Mutations in a nanobody against a LOTUS domain

The target is an OST-HTH/LOTUS domain-containing protein from Sphingomonadaceae, possibly a single domain of a longer chain.

Target sequence: MKKPPTAAVPLIRTALAQLDDLDSWHSLGAVGSRLNVLLSDFDPRTYGCSKLLSLIEKSGAFNVRRDDLRVYIRPKKD

Starting nanobody: QVQLVESGGGSVQAGGSLRLSCVASGDTFSIEAMGWFRQAPGKEREGVAALYPESGDTYYADSVKGRFTVSLDNAKNTVYLQMNSLKPEDTALYYCAAVLKSDNSEFYIDNVDYWGQGTQVTVSA

In silico complex, binder last:
């Protein structure tokens, strides 16, 4: 049973908030690690995605910055 | 299934050079990107260098640009990392990594599908 990508947004926002400043750019690796702490069976495939970055982008709720071999995310402003 | 085996790590004085090798075996046709990550004690694992075999494109972390070169020998399914002008801050466990073709095949840590065991590089002052 698969959830839409938007269903992951509250969990991802919670992970960002626990990495200190919700509105800062956070590394994708740090977000992924925090998500696994929050939900030990977290898996992008629950949301129809094979990769965390795909889930983040398809959710539509986060800005993504790419800097060579690093990826950073933060919430979009509403 | 993909297996990655690194070699070439060791100890060297600052200013020295080392060459790491990573031999890929198994379903190597599914690989979109290969490259290297490293992790120093107490730090996050970080990307070092990436190579996309089909395009030949390469990418490097700012901290290693001009000193490290990633390359591929297609005949041997081997990716190399030539590390020159080594510094103590390059001390880390170096991991070969492969990203398979998928809905996102960019060479970032959360996209990595297969990891090698890691090979230690130690650079003394």
């Amino acid at each position: 049973m698969k959830k839409p990508p938007t269903a992951a947004v509250p969990l991802i926002r919670t992970a960002l908030a626990q990495l200190d400043d919700l509105d800062s750019w956070h590394s994708l690796g740090a977000v992924g690690s925090r998500l696994n702490v929050l939900l030990s069976d977290f898996d992008p495939r629950t949301y129809g995605c094979s990769k965390l970055l795909s889930l983040i982008e398809k959710s539509g709720a986060f800005n993504v910055r790419r800097d060579d071999l690093r990826v950073y995310i933060r919430p979009k402003k509403d | 299934q993909v297996q990655l085996v690194e070699s070439g790590g060791g100890s060297v004085q600052a200013g020295g050079s080392l060459r790491l090798s990573c031999v890929a075996s198994g379903d190597t046709f599914s690989i979109e990107a290969m490259g290297w990550f490293r992790q120093a004690p107490g730090k996050e694992r970080e990307g070092v260098a990436a190579l996309y075999p089909e395009s030949g494109d390469t990418y490097y972390a700012d901290s290693v640009k001009g000193r490290f070169t990633v390359s591929l020998d297609n005949a041997k399914n081997t990716v190399y990392l030539q590390m020159n002008s080594l510094k103590p801050e390059d001390t880390a466990l170096y991991y070969c990594a492969a990203v398979l073709k998928s809905d996102n095949s960019e060479f970032y840590i959360d996209n990595v599908d297969y990891w090698g065991q890691g090979t230690q590089v130690t650079v003394s002052a």

Numbering runs sequentially along each chain and follows no antibody scheme. The target's site combines hydrophobic residues (Leu28, Leu53, Leu69, Val71), positive charges (Lys51, Arg66, Arg70) and polar groups (Ser50, Ser54, Asp68). The 125-residue nanobody meets it mainly through its CDR3 loop. All structures and changes in binding described here are computed, and none is measured. Mutations are in the nanobody, and each mutant is compared with the reference, the best design so far.

The first mutant changes asparagine 104 to aspartate, where the amide rests against the target's Lys51 and Leu53. Predicted affinity is lower. No reliable complex emerges, so a nearby lysine evidently does not guarantee that an added acid helps.

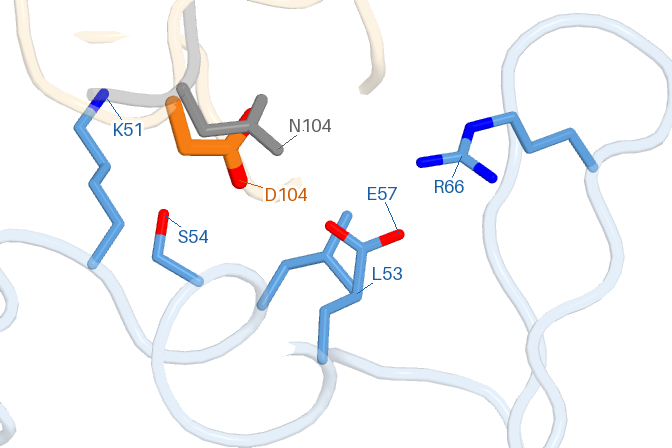
Asparagine 104 to aspartate near the target's Lys51 and Leu53, with the old side chain gray, the new one orange and target residues blue. Only one of the repeated predictions is pictured each time, with dashes for its possible hydrogen bonds; some don't hold up in repeat predictions, and the text doesn't count them.

Next come serine 102 to tyrosine and aspartate 110 to glutamine. The serine grazes the target's Ser50 and Lys51, and the aspartate lies against its Leu28. The pair lowers predicted affinity and leaves the binding mode uncertain. Either larger side chain might crowd the loop.

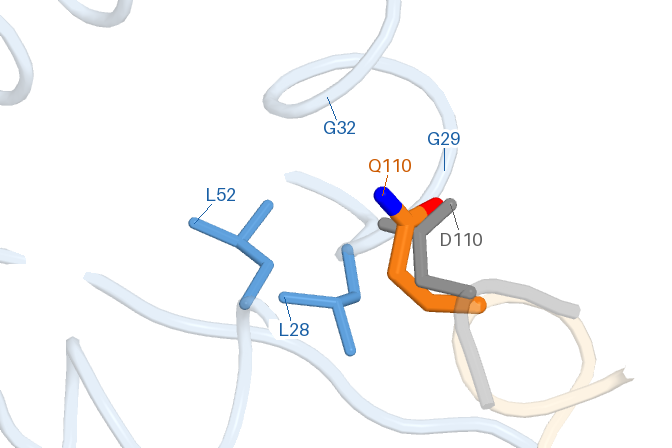
Aspartate 110 to glutamine beside the target's Leu28 and Gly29.

Proline 53 to isoleucine and aspartate 57 to serine alter CDR2 residues without lasting target contacts, and accompany serine 102 to glycine. Predicted affinity is essentially unchanged. None of the new residues engages the target, and a salt bridge from framework Glu46 to the target's Arg70 disappears without apparent net cost.

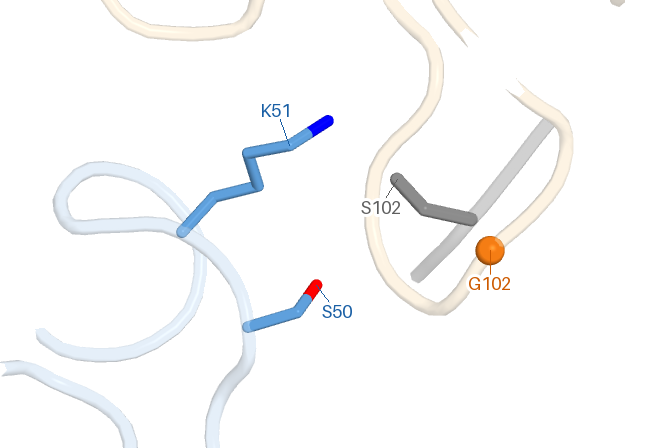
Serine 102 to glycine near the target's Ser50 and Lys51.

Aspartate 103 to glutamine is paired with tyrosine 108 to glutamine. The aspartate hydrogen-bonds to the target's Ser50 and Ser54, while the tyrosine lies across Leu53, Arg66, Leu69, Arg70 and Val71. This mutant has lower predicted affinity and no dependable placement. Disturbed hydrogen bonds or lost hydrophobic packing could each be responsible.

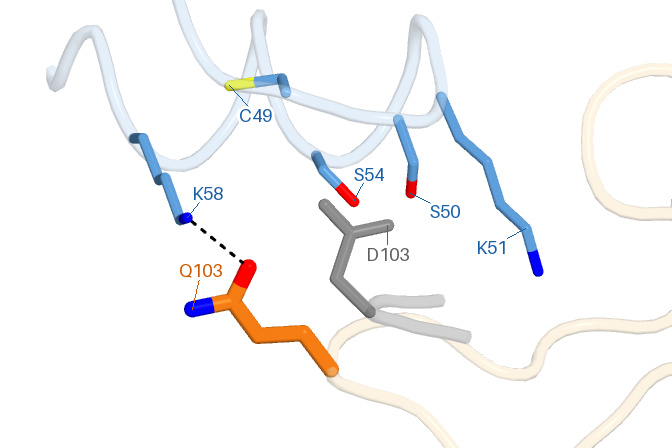
Aspartate 103 to glutamine by the target's Ser50 and Ser54.

Glutamate 106 to lysine and aspartate 113 to tyrosine replace acids that form salt bridges with the target's Arg66 and Lys51, respectively. Predicted affinity falls, and the complex is poorly defined. Both charge pairs are forfeited, and the lysine would probably repel Arg66.

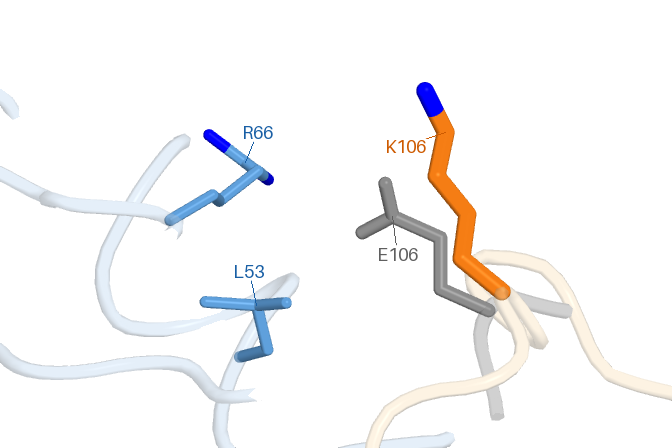
Glutamate 106 to lysine near the target's Leu53 and Arg66.

Another mutant combines aspartate 103 to tyrosine, isoleucine 109 to valine and aspartate 113 to glutamate. The aspartates engage the target's two serines and Lys51, whereas the isoleucine has no stable contact. Predicted affinity is lower, with no trustworthy structure. A ring seems ill suited to the close hydrogen bonding at 103, though the other mutations may contribute.

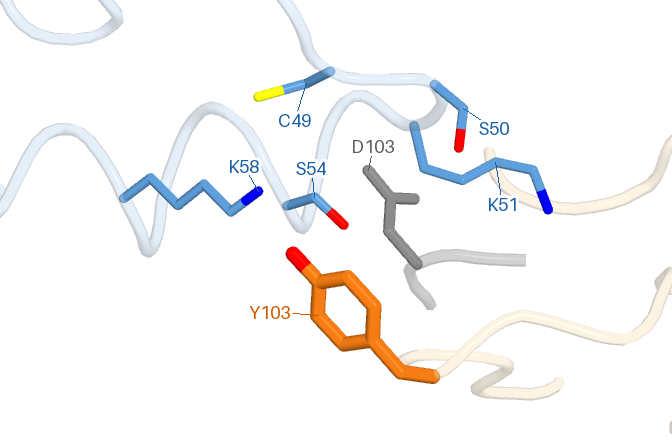
Aspartate 103 to tyrosine, overlaid on the earlier design's pose, by the target's Ser50 and Ser54.

Leucine 100 to proline affects a CDR3 residue that makes no consistent target contact. The result is lower predicted affinity and an unresolved binding mode. Proline restricts the backbone and lacks an amide hydrogen, so it may distort the loop.

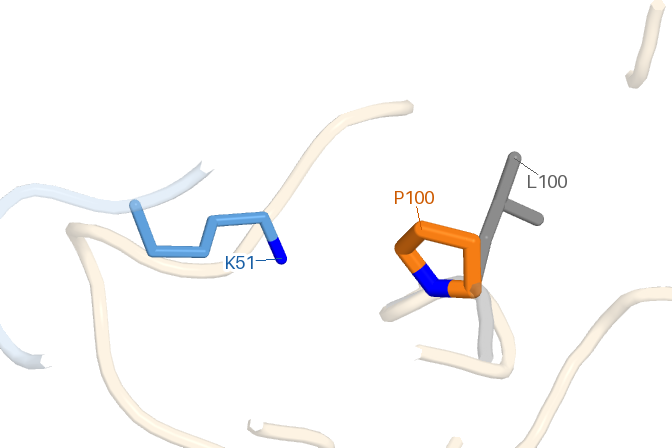
Leucine 100 to proline, overlaid on the earlier design's pose, with the target's Lys51.

Glutamate 106 to asparagine alters only the partner of the target's Arg66. Predicted affinity drops, and the nanobody cannot be placed with confidence. A shorter, neutral side chain cannot form the salt bridge, which suggests that this pairing matters.

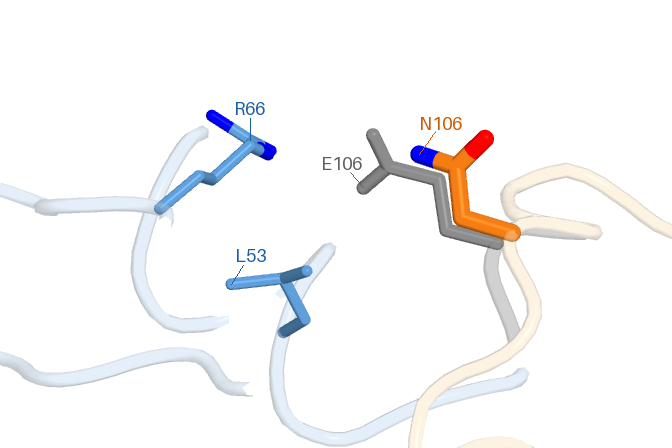
Glutamate 106 to asparagine near the target's Arg66.

Serine 102 to leucine puts a hydrophobic group where the serine brushes the target's Ser50 and Lys51. Affinity is predicted to be lower, and no convincing complex forms. This polar edge may have little room for a branched side chain.

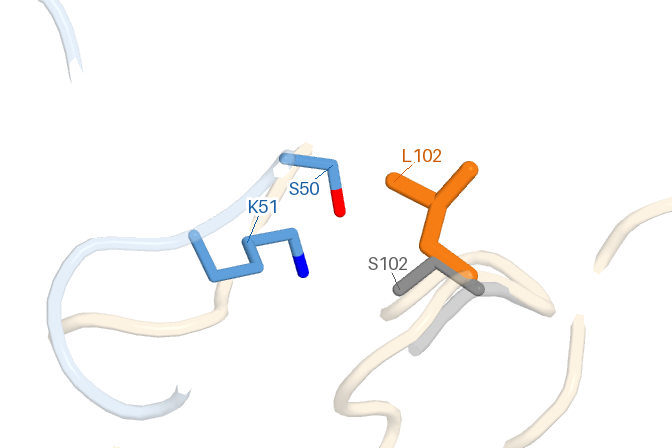
Serine 102 to leucine beside the target's Ser50 and Lys51.

Asparagine 111 to leucine changes a residue that packs against the target's Lys51 and hydrogen-bonds to it through its own backbone. Predicted affinity is lower, again without a reliable structure. Leucine is similar in size, so the lost polarity is a plausible cause.

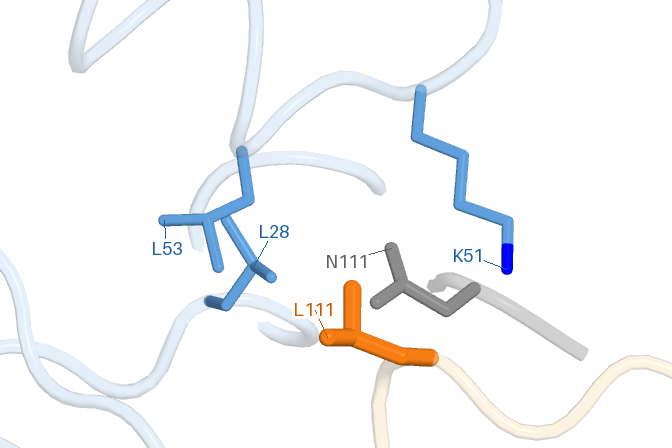
Asparagine 111 to leucine near the target's Lys51 and Leu53.

Aspartate 57 to lysine, away from the contacts, comes with tyrosine 108 to valine, where the ring spans the target's Leu53, Arg66 and Leu69 to Val71. Predicted affinity is much higher, and this mutant becomes the reference. Val108 touches only the target's Leu69 and Val71, Lys57 has no steady partner, and Ser102 now packs against the target's Lys51. The loop may settle differently, but the contacts do not explain so large a gain, and neither mutation can be credited alone.

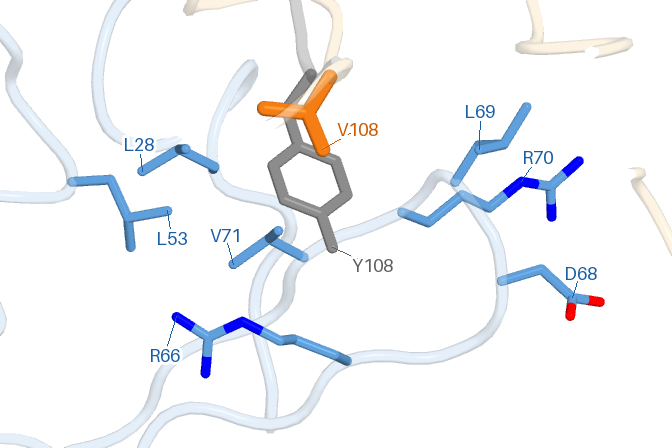
Tyrosine 108 to valine among the target's Leu53, Leu69 and Val71.

Serine 102 to glycine is now tested alone, with the serine resting on the target's Lys51. It gives lower predicted affinity. Glycine loses that contact, Asp103 loses a hydrogen bond to the Lys51 backbone, and Asn104 no longer packs against the lysine. Serine may steady this stretch, a role perhaps smaller or masked in the earlier triple mutant.

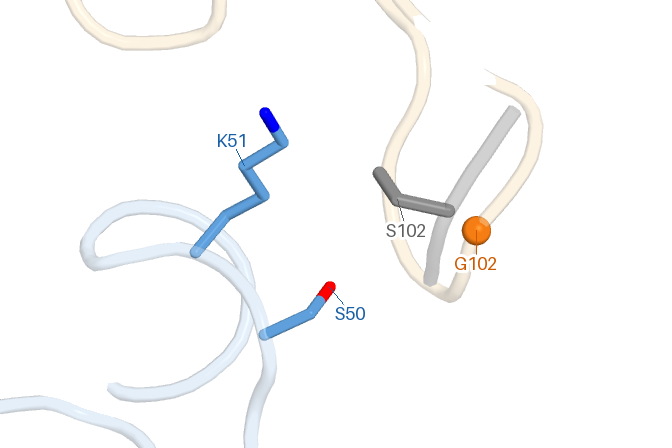
Serine 102 to glycine next to the target's Ser50 and Lys51.

Threonine 28 to isoleucine, at a CDR1 position without stable contacts, accompanies valine 108 to tyrosine, where the valine touches the target's Leu69 and Val71. Predicted affinity is much lower. The ring adds the target's Leu53 to those contacts and Ile28 gains none, while Asn111 stops packing against the target's Lys51. These small shifts hardly account for the size of the loss.

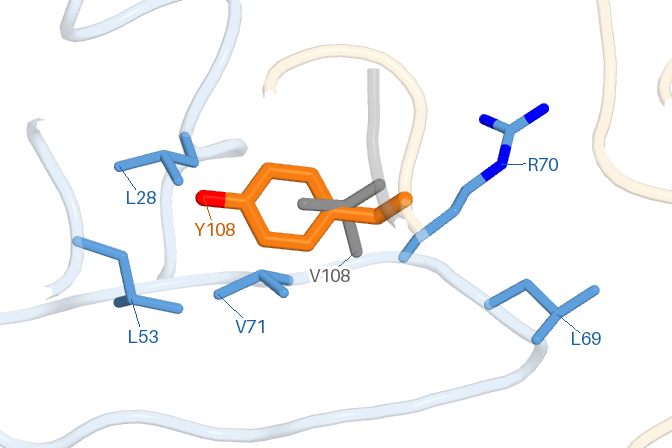
Valine 108 to tyrosine by the target's Leu53, Leu69 and Val71.

Serine 102 to alanine and phenylalanine 107 to tyrosine change residues that respectively pack against the target's Lys51 and skim its Leu69. Predicted affinity falls sharply, and the binding mode becomes uncertain. One hydroxyl is removed and another added near a hydrophobic residue, and either could be costly.

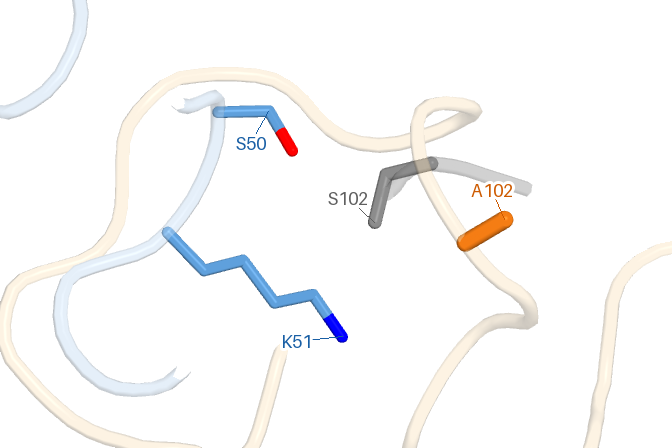
Serine 102 to alanine by the target's Ser50 and Lys51.

Phenylalanine 29 to aspartate, asparagine 104 to aspartate and valine 108 to tyrosine are made together. The phenylalanine has no lasting target contact, the asparagine touches Lys51 and Leu53, and the valine touches Leu69 and Val71. Predicted affinity is higher, and all three pass into the reference alongside Lys57.

Asp29 stays out of contact, Asp104 keeps the asparagine's partners, and Tyr108 also reaches the target's Leu28 and Leu53. The nanobody's Tyr59 hydrogen-bonds to the target's Asp68, and Asp110 meets its Gly29. Asn111 trades its packing and backbone bond with Lys51 for a side-chain hydrogen bond, and Glu106 no longer lies near the like-charged Glu57 of the target. Since the mutations at 104 and 108 both appeared in weaker-ranking mutants, their value probably depends on the surrounding sequence.

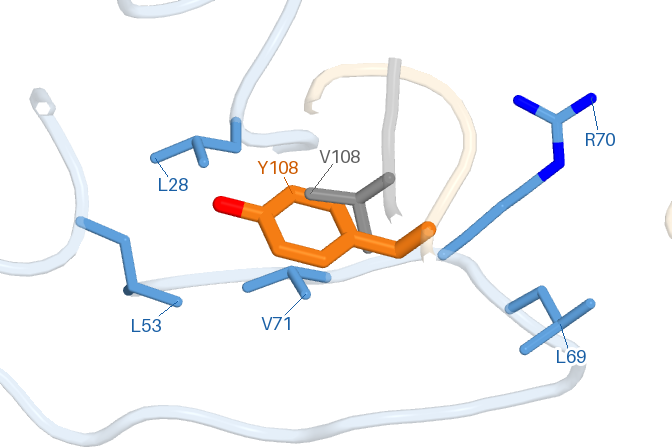
Valine 108 to tyrosine among the target's Leu28, Leu53, Leu69 and Val71.

Glutamate 106 to aspartate, phenylalanine 107 to isoleucine and tyrosine 108 to tryptophan alter neighbours that engage the target's Arg66, Leu69 and hydrophobic patch, respectively. Predicted affinity is much lower. The salt bridge survives and tryptophan keeps the tyrosine's partners, but Ile107 only grazes Leu69. Ser102 leaves the target's Lys51, while Asn111 gains packing there and Tyr59 on Asp68. Similar contacts may conceal a poorer fit, with no single mutation identifiable as the cause.

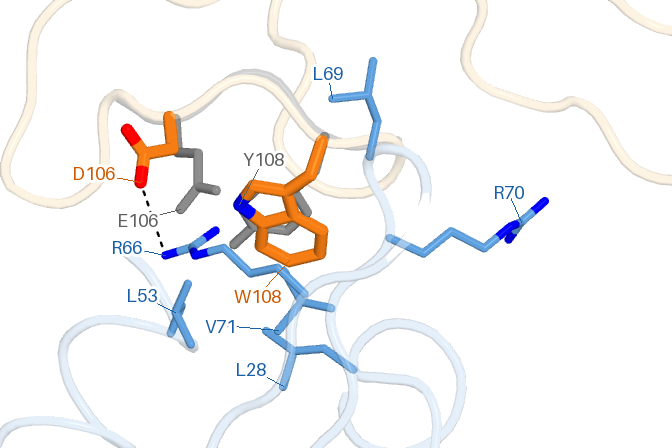
Tyrosine 108 to tryptophan and glutamate 106 to aspartate, with the target's Leu53, Arg66, Leu69 and Val71.

Serine 105 to glycine changes a CDR3 residue with no steady target contact. Predicted affinity rises, and the mutation is kept. Glycine makes no contact either, so the benefit may come from an easier backbone turn between Asp104 and Glu106.

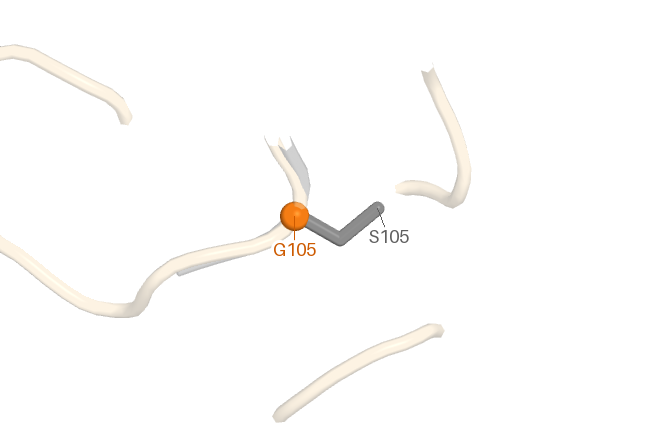
Serine 105 to glycine, with no target residue near enough to be drawn.

This last mutant is the best overall, with a confidently modelled interface and much higher predicted affinity than the start. It carries Asp29, Lys57, Asp104 and Gly105, with position 108 back to tyrosine.

Final nanobody: QVQLVESGGGSVQAGGSLRLSCVASGDTDSIEAMGWFRQAPGKEREGVAALYPESGKTYYADSVKGRFTVSLDNAKNTVYLQMNSLKPEDTALYYCAAVLKSDDGEFYIDNVDYWGQGTQVTVSA

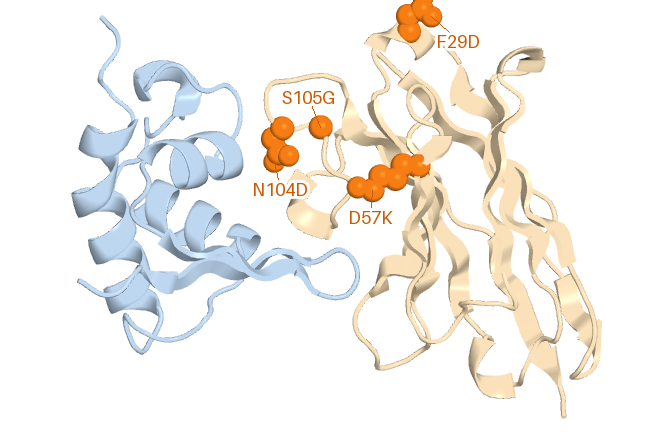
The final complex, with the target pale blue, the nanobody pale orange and side chains that differ from the start as orange spheres.

The predictions favor a binder that surrounds a hydrophobic contact with acidic and polar groups. In CDR3, Asp103 hydrogen-bonds to the target's Ser50 and Ser54, Glu106 pairs with Arg66, and Ser102, Asp104, Asn111 and Asp113 gather around Lys51. Phe107 and Tyr108 cover the target's Leu69, with the tyrosine extending to Leu28, Leu53 and Val71, although valine also serves at 108 in one background. The backbone of Ile109 bonds to Leu69, and Asp110 to the backbone of Gly29. Outside the loop, the nanobody's Phe37 and Tyr59 pack against Leu69, while Glu44 and the Arg45 backbone hold Arg70.

Single mutants support serine at 102, an acid at 106, a polar residue at 111 and glycine at 105, and argue against proline at 100. Replacing Asp103, Phe107 or Asp113 also looks unfavorable in the predictions, but that evidence comes only from combined mutations.